# Minibinder swaps against a TonB-dependent receptor domain-containing protein

The target was a TonB-dependent receptor domain-containing protein from Enterobacterales.

Target sequence: QPFGRTGFGTVVNYTYTDAKAGAVAGQPRLKVLGNSQDQFNFSGYYEQGPISLRLSYNYRSKSYGNVEMGGQVVNAAYGQWDASAGWDVTNKITVYASAVNLNNAVIRSNTVDGIPIGVYENGARYSLGVRAK

Starting binder: GIELTITLELHDYQVPPEQADEMAERLEERHREIAREAGFARADITRFPDGSLRYLMLFVFLEVENN

Structure prediction before any mutation:
């Protein structure tokens, strides 16, 4: 537990990937396919007694795809917030809630010169449940 | 013992105008697919004057496990 007896914790990860090494071989000057230069993940959580809480953020910077419609595809940066909660009301009854994609993030692609290629709306998903035994 | 789980799920899609017709069709299919597993399913589709749409799906799942 990074914060001692409080029940709180966090995990943070950052990854940097330099794609330029692959692109130097190309003739035209295309960006290397499929890599996001920056990726960042955050989770914050609280677990103590009958209560559990979690909040997370997952981010990737833009990445590049093949040439389409006369230009190289750019997949826009994407970041998504998620949250969950659990409550052991009794030792036989648990209530839980979750939210996926709280910020209603949309996956977008354009060519490098701005021609729209695609929009993928994954939507937000919210759950509320009870488990009993 | 027997475990009973009841889960309410709300899916909320906000679709821009340029994707509205295509996404409505895909979301209808997704709604039908999930509804096969649900005890209750309902959808509500709103189309706006700018051509965008909002597709809401509500599901209730009931699960019984013996462990």
């Amino acid at each position: 537990q990074p914060f001692g007896r409080t029940g709180f914790g966090t995990v943070v990860n950052y990854t940097y990937t330099d794609a330029k090494a692959g692109a130097v071989a190309g003739q035209p000057r295309l960006k290397v396919l499929g890599n996001s230069q920056d990726q960042f993940n955050f989770s914050g959580y609280y677990e103590q007694g009958p209560i559990s809480l979690r909040l997370s953020y997952n981010y990737r910077s833009k990445s590049y795809g093949n040439v389409e419609m006369g230009g190289q595809v750019v997949n826009a940066a994407y970041g998504q917030w998620d949250a969950s909660a659990g409550w052991d009301v009794t030792n036989k009854i648990t209530v839980y809630a979750s939210a996926v994609n709280l910020n209603n993030a949309v996956i977008r692609s354009n060519t490098v010169d701005g021609i729209p290629i695609g929009v993928y709306e994954n939507g937000a998903r919210y759950s509320l449940g009870v488990r009993a035994k | 013992g027997i475990e009973l789980t009841i889960t309410l799920e709300l899916h909320d899609y906000q679709v821009p105008p340029e994707q509205a017709d295509e996404m409505a069709e895909r979301l209808e299919e997704r709604h039908r697919e999930i509804a096969r597993e649900a005890g209750f399913a309902r959808a509500d589709i709103t189309r706006f004057p700018d051509g965008s749409l909002r597709y809401l799906m509500l599901f209730v799942f009931l699960e019984v496990e013996n462990n």

All structures and outcomes here came from computed predictions, not from measurements of binding.

## I to A at position 2

Introducing I to A at position 2 gave no real shift in predicted binding. This residue, early in the binder's first strand, only grazed target A132 and K133 as either I or A, so its bulk seemed dispensable. The starting design remained the template.

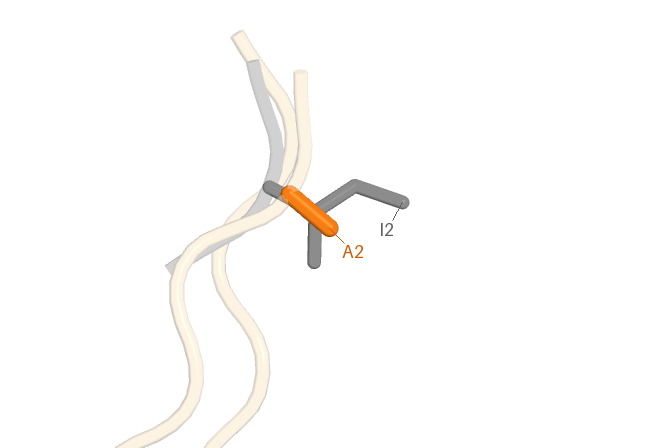
I to A at position 2, with no target residue near enough to draw; close-ups show old side chains in gray, new ones in orange and target residues in blue. These views use one predicted model apiece and draw its polar contacts as dashes; the description keeps to bonds found in a majority of the models.

## E to F at position 9

In terms of predicted binding, E to F at position 9 made the mutant far inferior to the template. Binder E9, in the first strand, had rested against target S127, whereas F9 lay on target V11 in a different pose. A large aromatic group may have suited the original polar surroundings poorly.

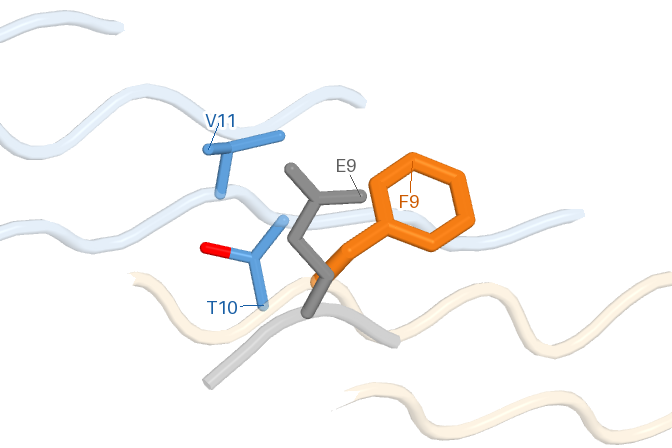
E to F at position 9 with target T10 and V11, the old binder overlaid on the new pose.

## E to D at position 65

Carrying E to D at position 65, the mutant was predicted to bind much like the template. Neither acid made lasting target contact from the binder's third strand. The salt bridge between binder E3 and target R131 disappeared, apparently at little cost. The swap was not kept.

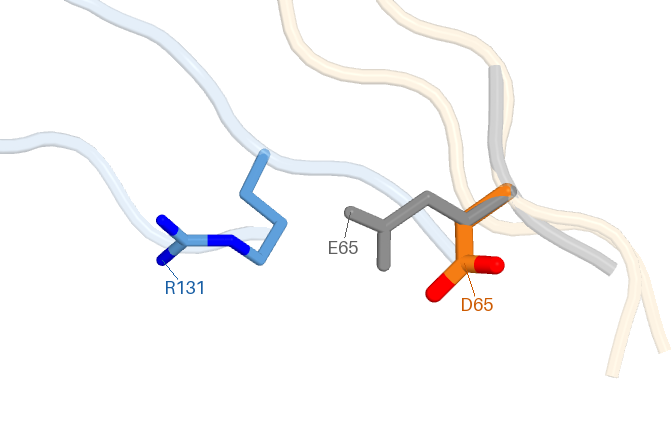
E to D at position 65, with target R131.

## H to Y at position 11, A to S at position 41

Introducing H to Y at position 11 with A to S at position 41 brought a steep decline in predicted binding. Binder Y11 lay against target R125 as H11 had, and position 41, in the second strand, had no stable target contact either way.

Binder Q19 gained a hydrogen bond to the backbone of target V119, but binder Y13 lost its packing against target E121, and binder Q14 its backbone hydrogen bond there. Losing hold of that loop may explain the decline, though neither swap could be singled out.

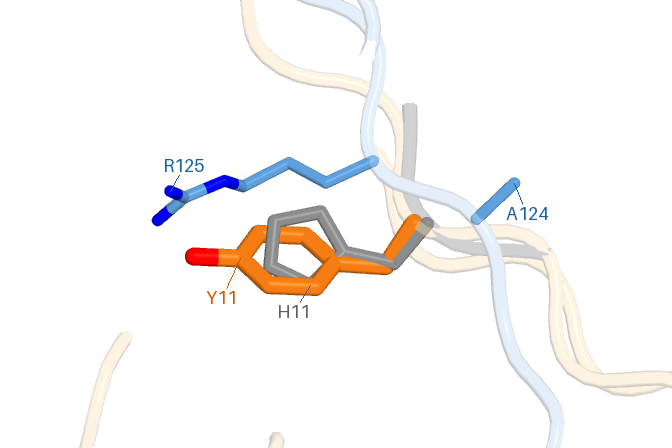
H to Y at position 11, with target A124 and R125.

## L to P at position 10

For modelled binding, L to P at position 10 left the mutant far inferior to the template. Binder L10 had both packed against target Y126 and paired with its backbone. P10 still touched Y126, but the hydrogen bond was gone and the pose changed. Proline lacks a backbone NH, so it probably interrupted the pairing of binder and target strands.

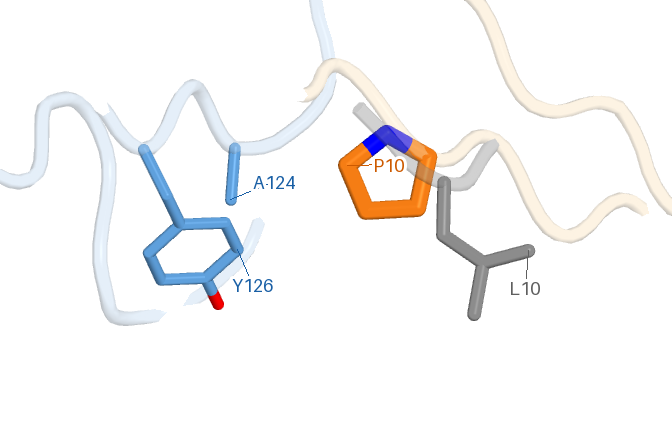
L to P at position 10 with target A124 and Y126, the old binder overlaid on the new pose.

## E to R at position 3, L to I at position 10

Carrying E to R at position 3 and L to I at position 10, the mutant was expected to bind more weakly than the template. Binder E3 had formed a salt bridge with target R131 and touched K133. In a new pose, R3 met target T17, and I10 paired with the backbone of target V12 instead of Y126. Charge repulsion was a plausible cause, but this mutant could not separate the swaps.

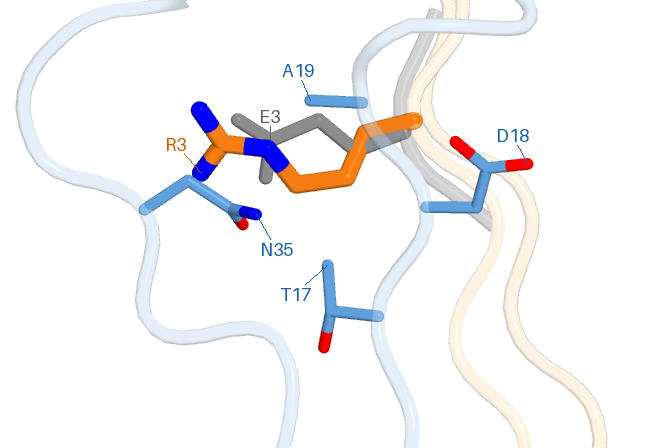
E to R at position 3 with target T17, D18, A19 and N35, the old binder overlaid on the new pose.

## T to S at position 5, T to W at position 7

Introducing T to S at position 5 with T to W at position 7 caused a large drop in predicted binding. Binder T5 had packed against target Y96 and hydrogen-bonded to R131, while T7 had hydrogen-bonded to Y96. The mutant could not be placed reliably on the target. Serine favors strands less than threonine and tryptophan is much bulkier, so either might have contributed.

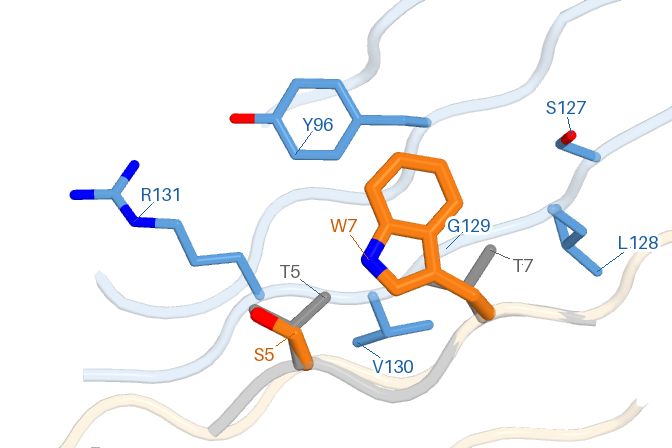
T to S at position 5 and T to W at position 7, with target Y96 and S127 through R131.

## H to Y at position 11, Y to T at position 13

In predicted binding, H to Y at position 11 plus Y to T at position 13 made the mutant inferior to the template. Binder Y11 stayed against target R125, but the smaller T13 scarcely reached target E121, N122 and G123, which Y13 had covered. Binder P16 gained contact with target E121, while Q14 lost its backbone hydrogen bond there. Both mutants with Y11 lost that bond, though Y11 was never tried alone.

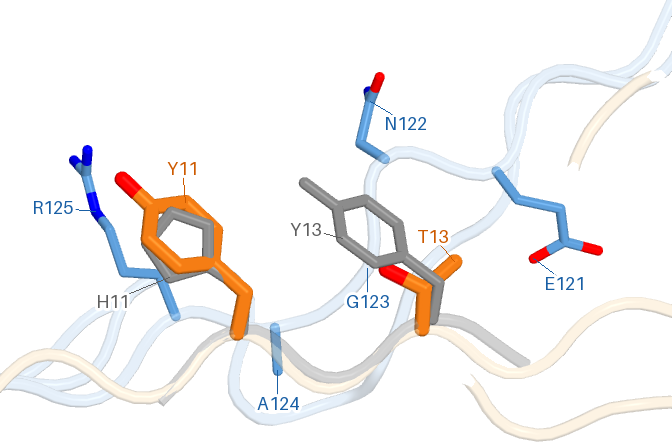
H to Y at position 11 and Y to T at position 13, with target E121 through R125.

## E to D at position 9

Carrying E to D at position 9, the mutant was a weaker predicted binder than the template. Where E9 had simply leaned on target S127, D9 hydrogen-bonded to it and formed a salt bridge with target R125. These gains did not explain the outcome. Aspartate's poor fit to strand geometry may have outweighed them.

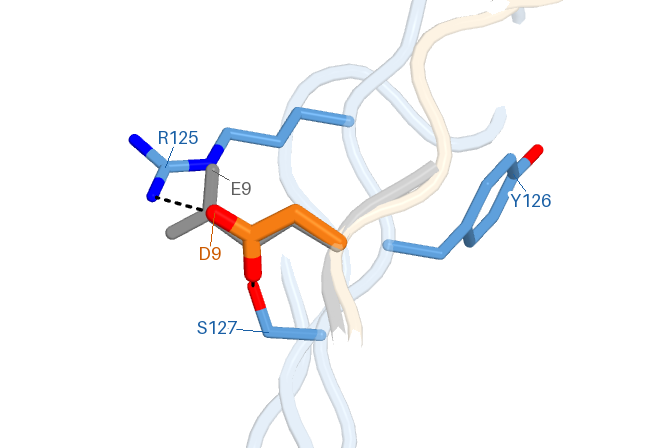
E to D at position 9, with target R125, Y126 and S127.

## I to T at position 6, L to F at position 10

Introducing I to T at position 6 with L to F at position 10 lowered predicted binding. Binder T6 kept the backbone pairing with target V130, and F10 kept both pairing and packing with target Y126. The contacts therefore offered no explanation, and the cost could not be assigned to either swap.

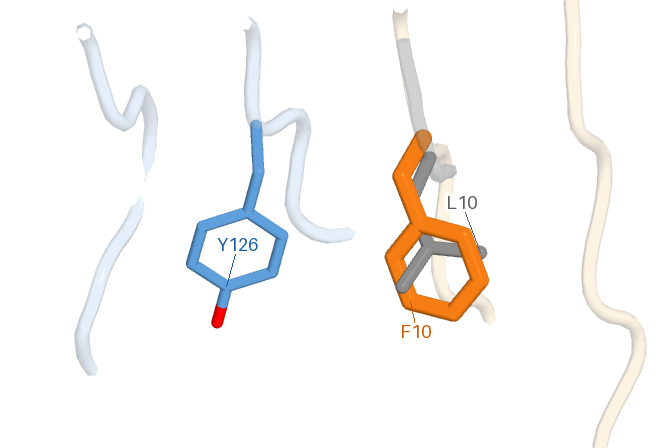
L to F at position 10, with target Y126.

## Y to H at position 13

In terms of modelled binding, Y to H at position 13 made the mutant superior to the template. Binder Y13 had lain against the target loop of E121, N122 and G123. H13 kept the packing on E121 and G123 and added a hydrogen bond to E121. Its compact ring, which can donate hydrogen bonds, probably suited this acidic loop better. This mutant became the template.

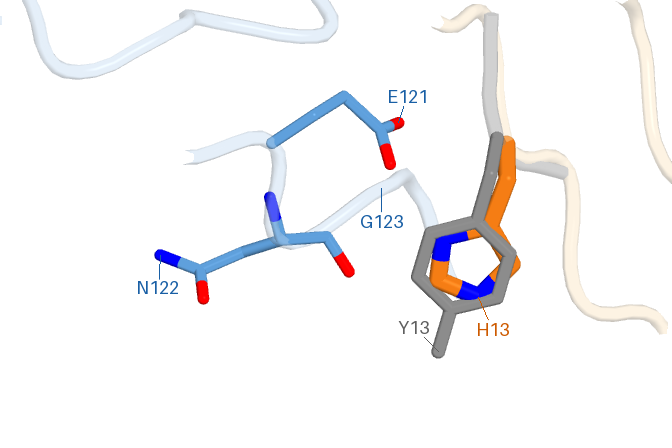
Y to H at position 13, with target E121, N122 and G123.

## E to R at position 3

Carrying E to R at position 3 as its only new swap, the mutant was predicted to bind more weakly than the template. Binder E3 had lain against target R131 and K133, whereas R3 merely brushed target T17 and N35 in another pose. The charge reversal was thus enough to relocate the binder, plausibly through repulsion from those basic residues.

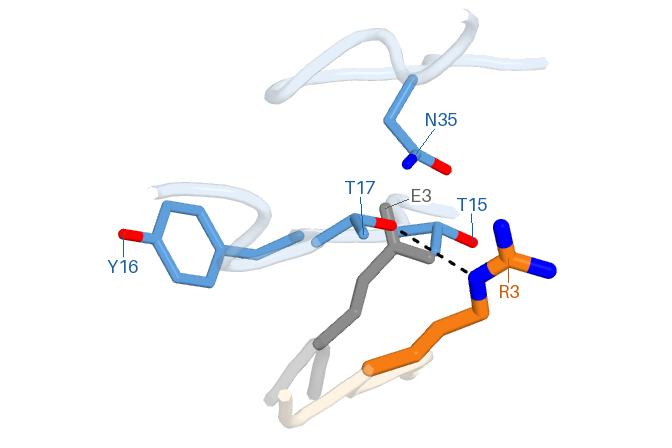
E to R at position 3 with target T15, Y16, T17 and N35, the old binder overlaid on the new pose.

## L to V at position 8

Introducing L to V at position 8 left predicted binding about the same. Both residues paired with the backbone of target L128, and valine, being hydrophobic and well suited to strands, seemed an adequate substitute. The template kept L8.

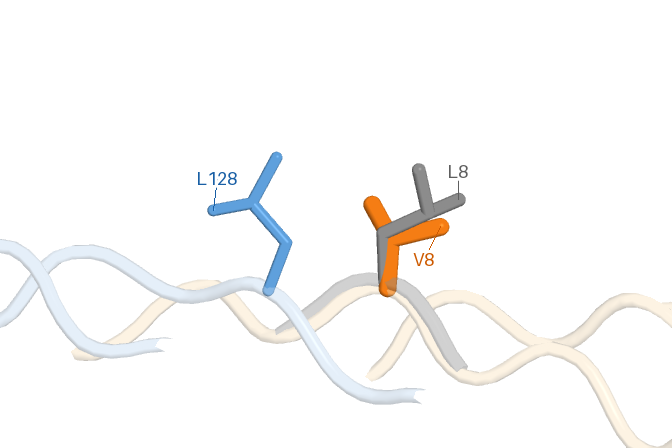
L to V at position 8, with target L128.

## L to T at position 8, Q to Y at position 14

For predicted binding, L to T at position 8 with Q to Y at position 14 made the mutant far inferior to the template. Binder T8 still paired with target L128. Binder Q14 had touched target N104 and hydrogen-bonded through the backbone to E121, but Y14 only skimmed E121.

Binder E9 also lost contact with target R125, binder P16 with target V119, and binder E18 its salt bridge with target R108. This end of the interface appeared to loosen, with neither swap's share clear.

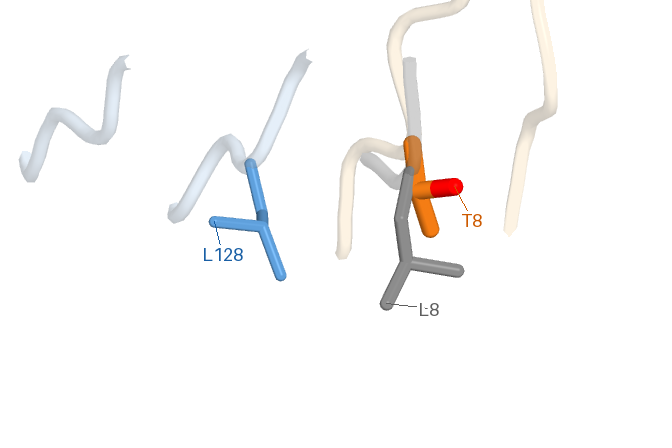
L to T at position 8, with target L128.

## Q to Y at position 14

Carrying only Q to Y at position 14, the mutant was expected to be a weaker binder than the template. Y14 kept the backbone hydrogen bond to target E121 but lost N104, and binder E18 parted from target R108 and V119. The ring may have fitted poorly among these loops. The decline was milder than with T8 included, suggesting that a polar residue at position 8 had added to the cost.

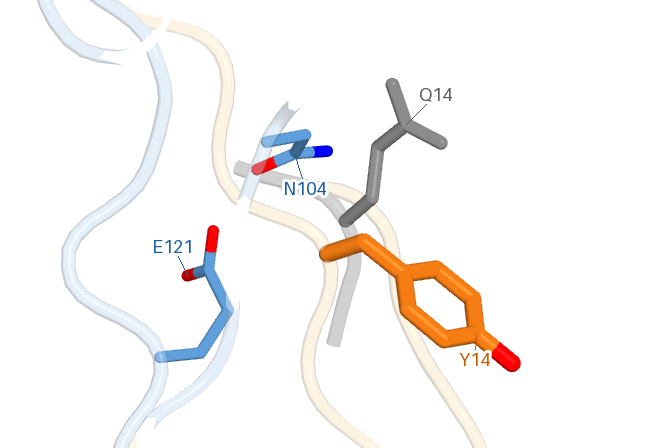
Q to Y at position 14, with target N104 and E121.

## H to Y at position 13, Q to F at position 14

Introducing H to Y at position 13 with Q to F at position 14 sharply reduced predicted binding. Binder Y13 touched target N122 and G123 without histidine's hydrogen bond to E121. F14 hardly reached E121 and lost N104. The pose shifted, separating binder E9 from target R125 and binder E18 from target R108 and V119. Undoing the helpful histidine probably compounded the effect of an aromatic residue at position 14.

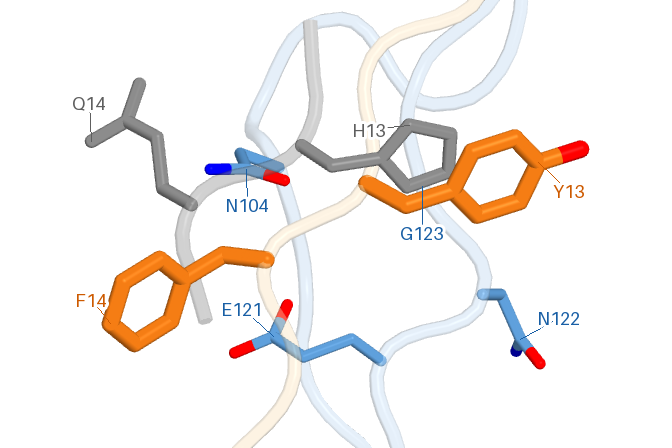
H to Y at position 13 and Q to F at position 14, with target N104 and E121 through G123.

## L to R at position 4, Q to V at position 19

In terms of predicted binding, L to R at position 4 with Q to V at position 19 made the mutant superior to the template, which it replaced. Binder R4 paired with the backbone of target A132 as L4 had. In a binder loop, V19 took over Q19's packing against target V119. Valine may have been a better hydrophobic match, but the contact partners were unchanged and neither swap was tried alone.

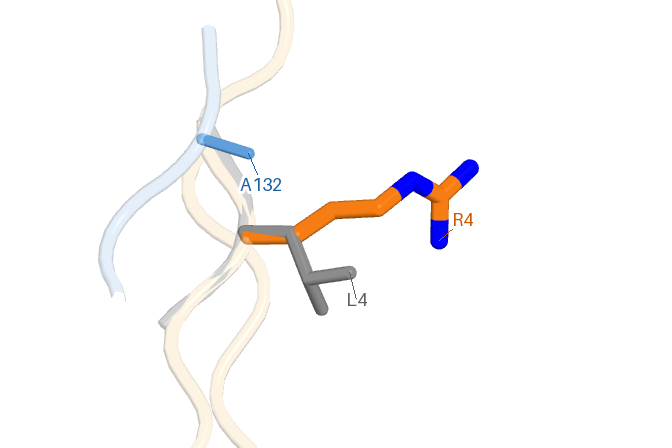
L to R at position 4, with target A132.

## The final design and the target's preferences

The best design combined Y to H at position 13, L to R at position 4 and Q to V at position 19. It had a confidently modelled interface and better predicted binding than the start.

Final binder: GIERTITLELHDHQVPPEVADEMAERLEERHREIAREAGFARADITRFPDGSLRYLMLFVFLEVENN

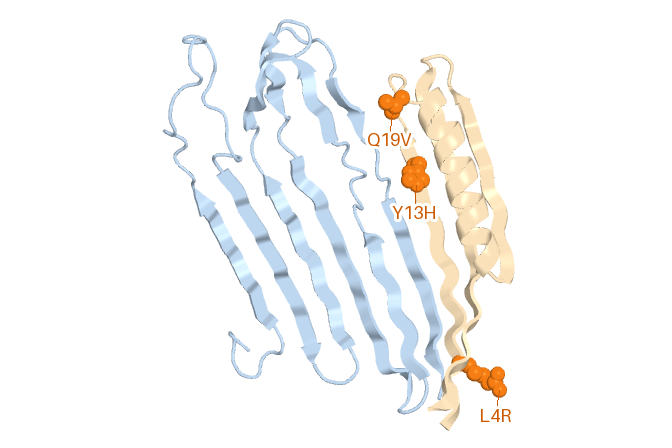
The final complex, with the target pale blue, the binder pale orange and side chains that differ from the start as orange spheres.

The predictions favored an unbroken binder strand, with positions 4, 6, 8, 10 and 12 pairing with the backbones of target A132, V130, L128, Y126 and A124. They favored L or V at position 8 and retaining I6 and L10. On the strand's other face, the favored designs kept acidic E3 beside target R131, small polar T5 and T7 against Y96, and E9 and H11 against R125.

Further along, the predictions favored binder H13 and Q14 holding target E121, with binder E18 reaching target R108 and V19 resting on target V119. They disfavored proline at position 10, arginine at position 3, F or D at position 9, and aromatic residues at position 14.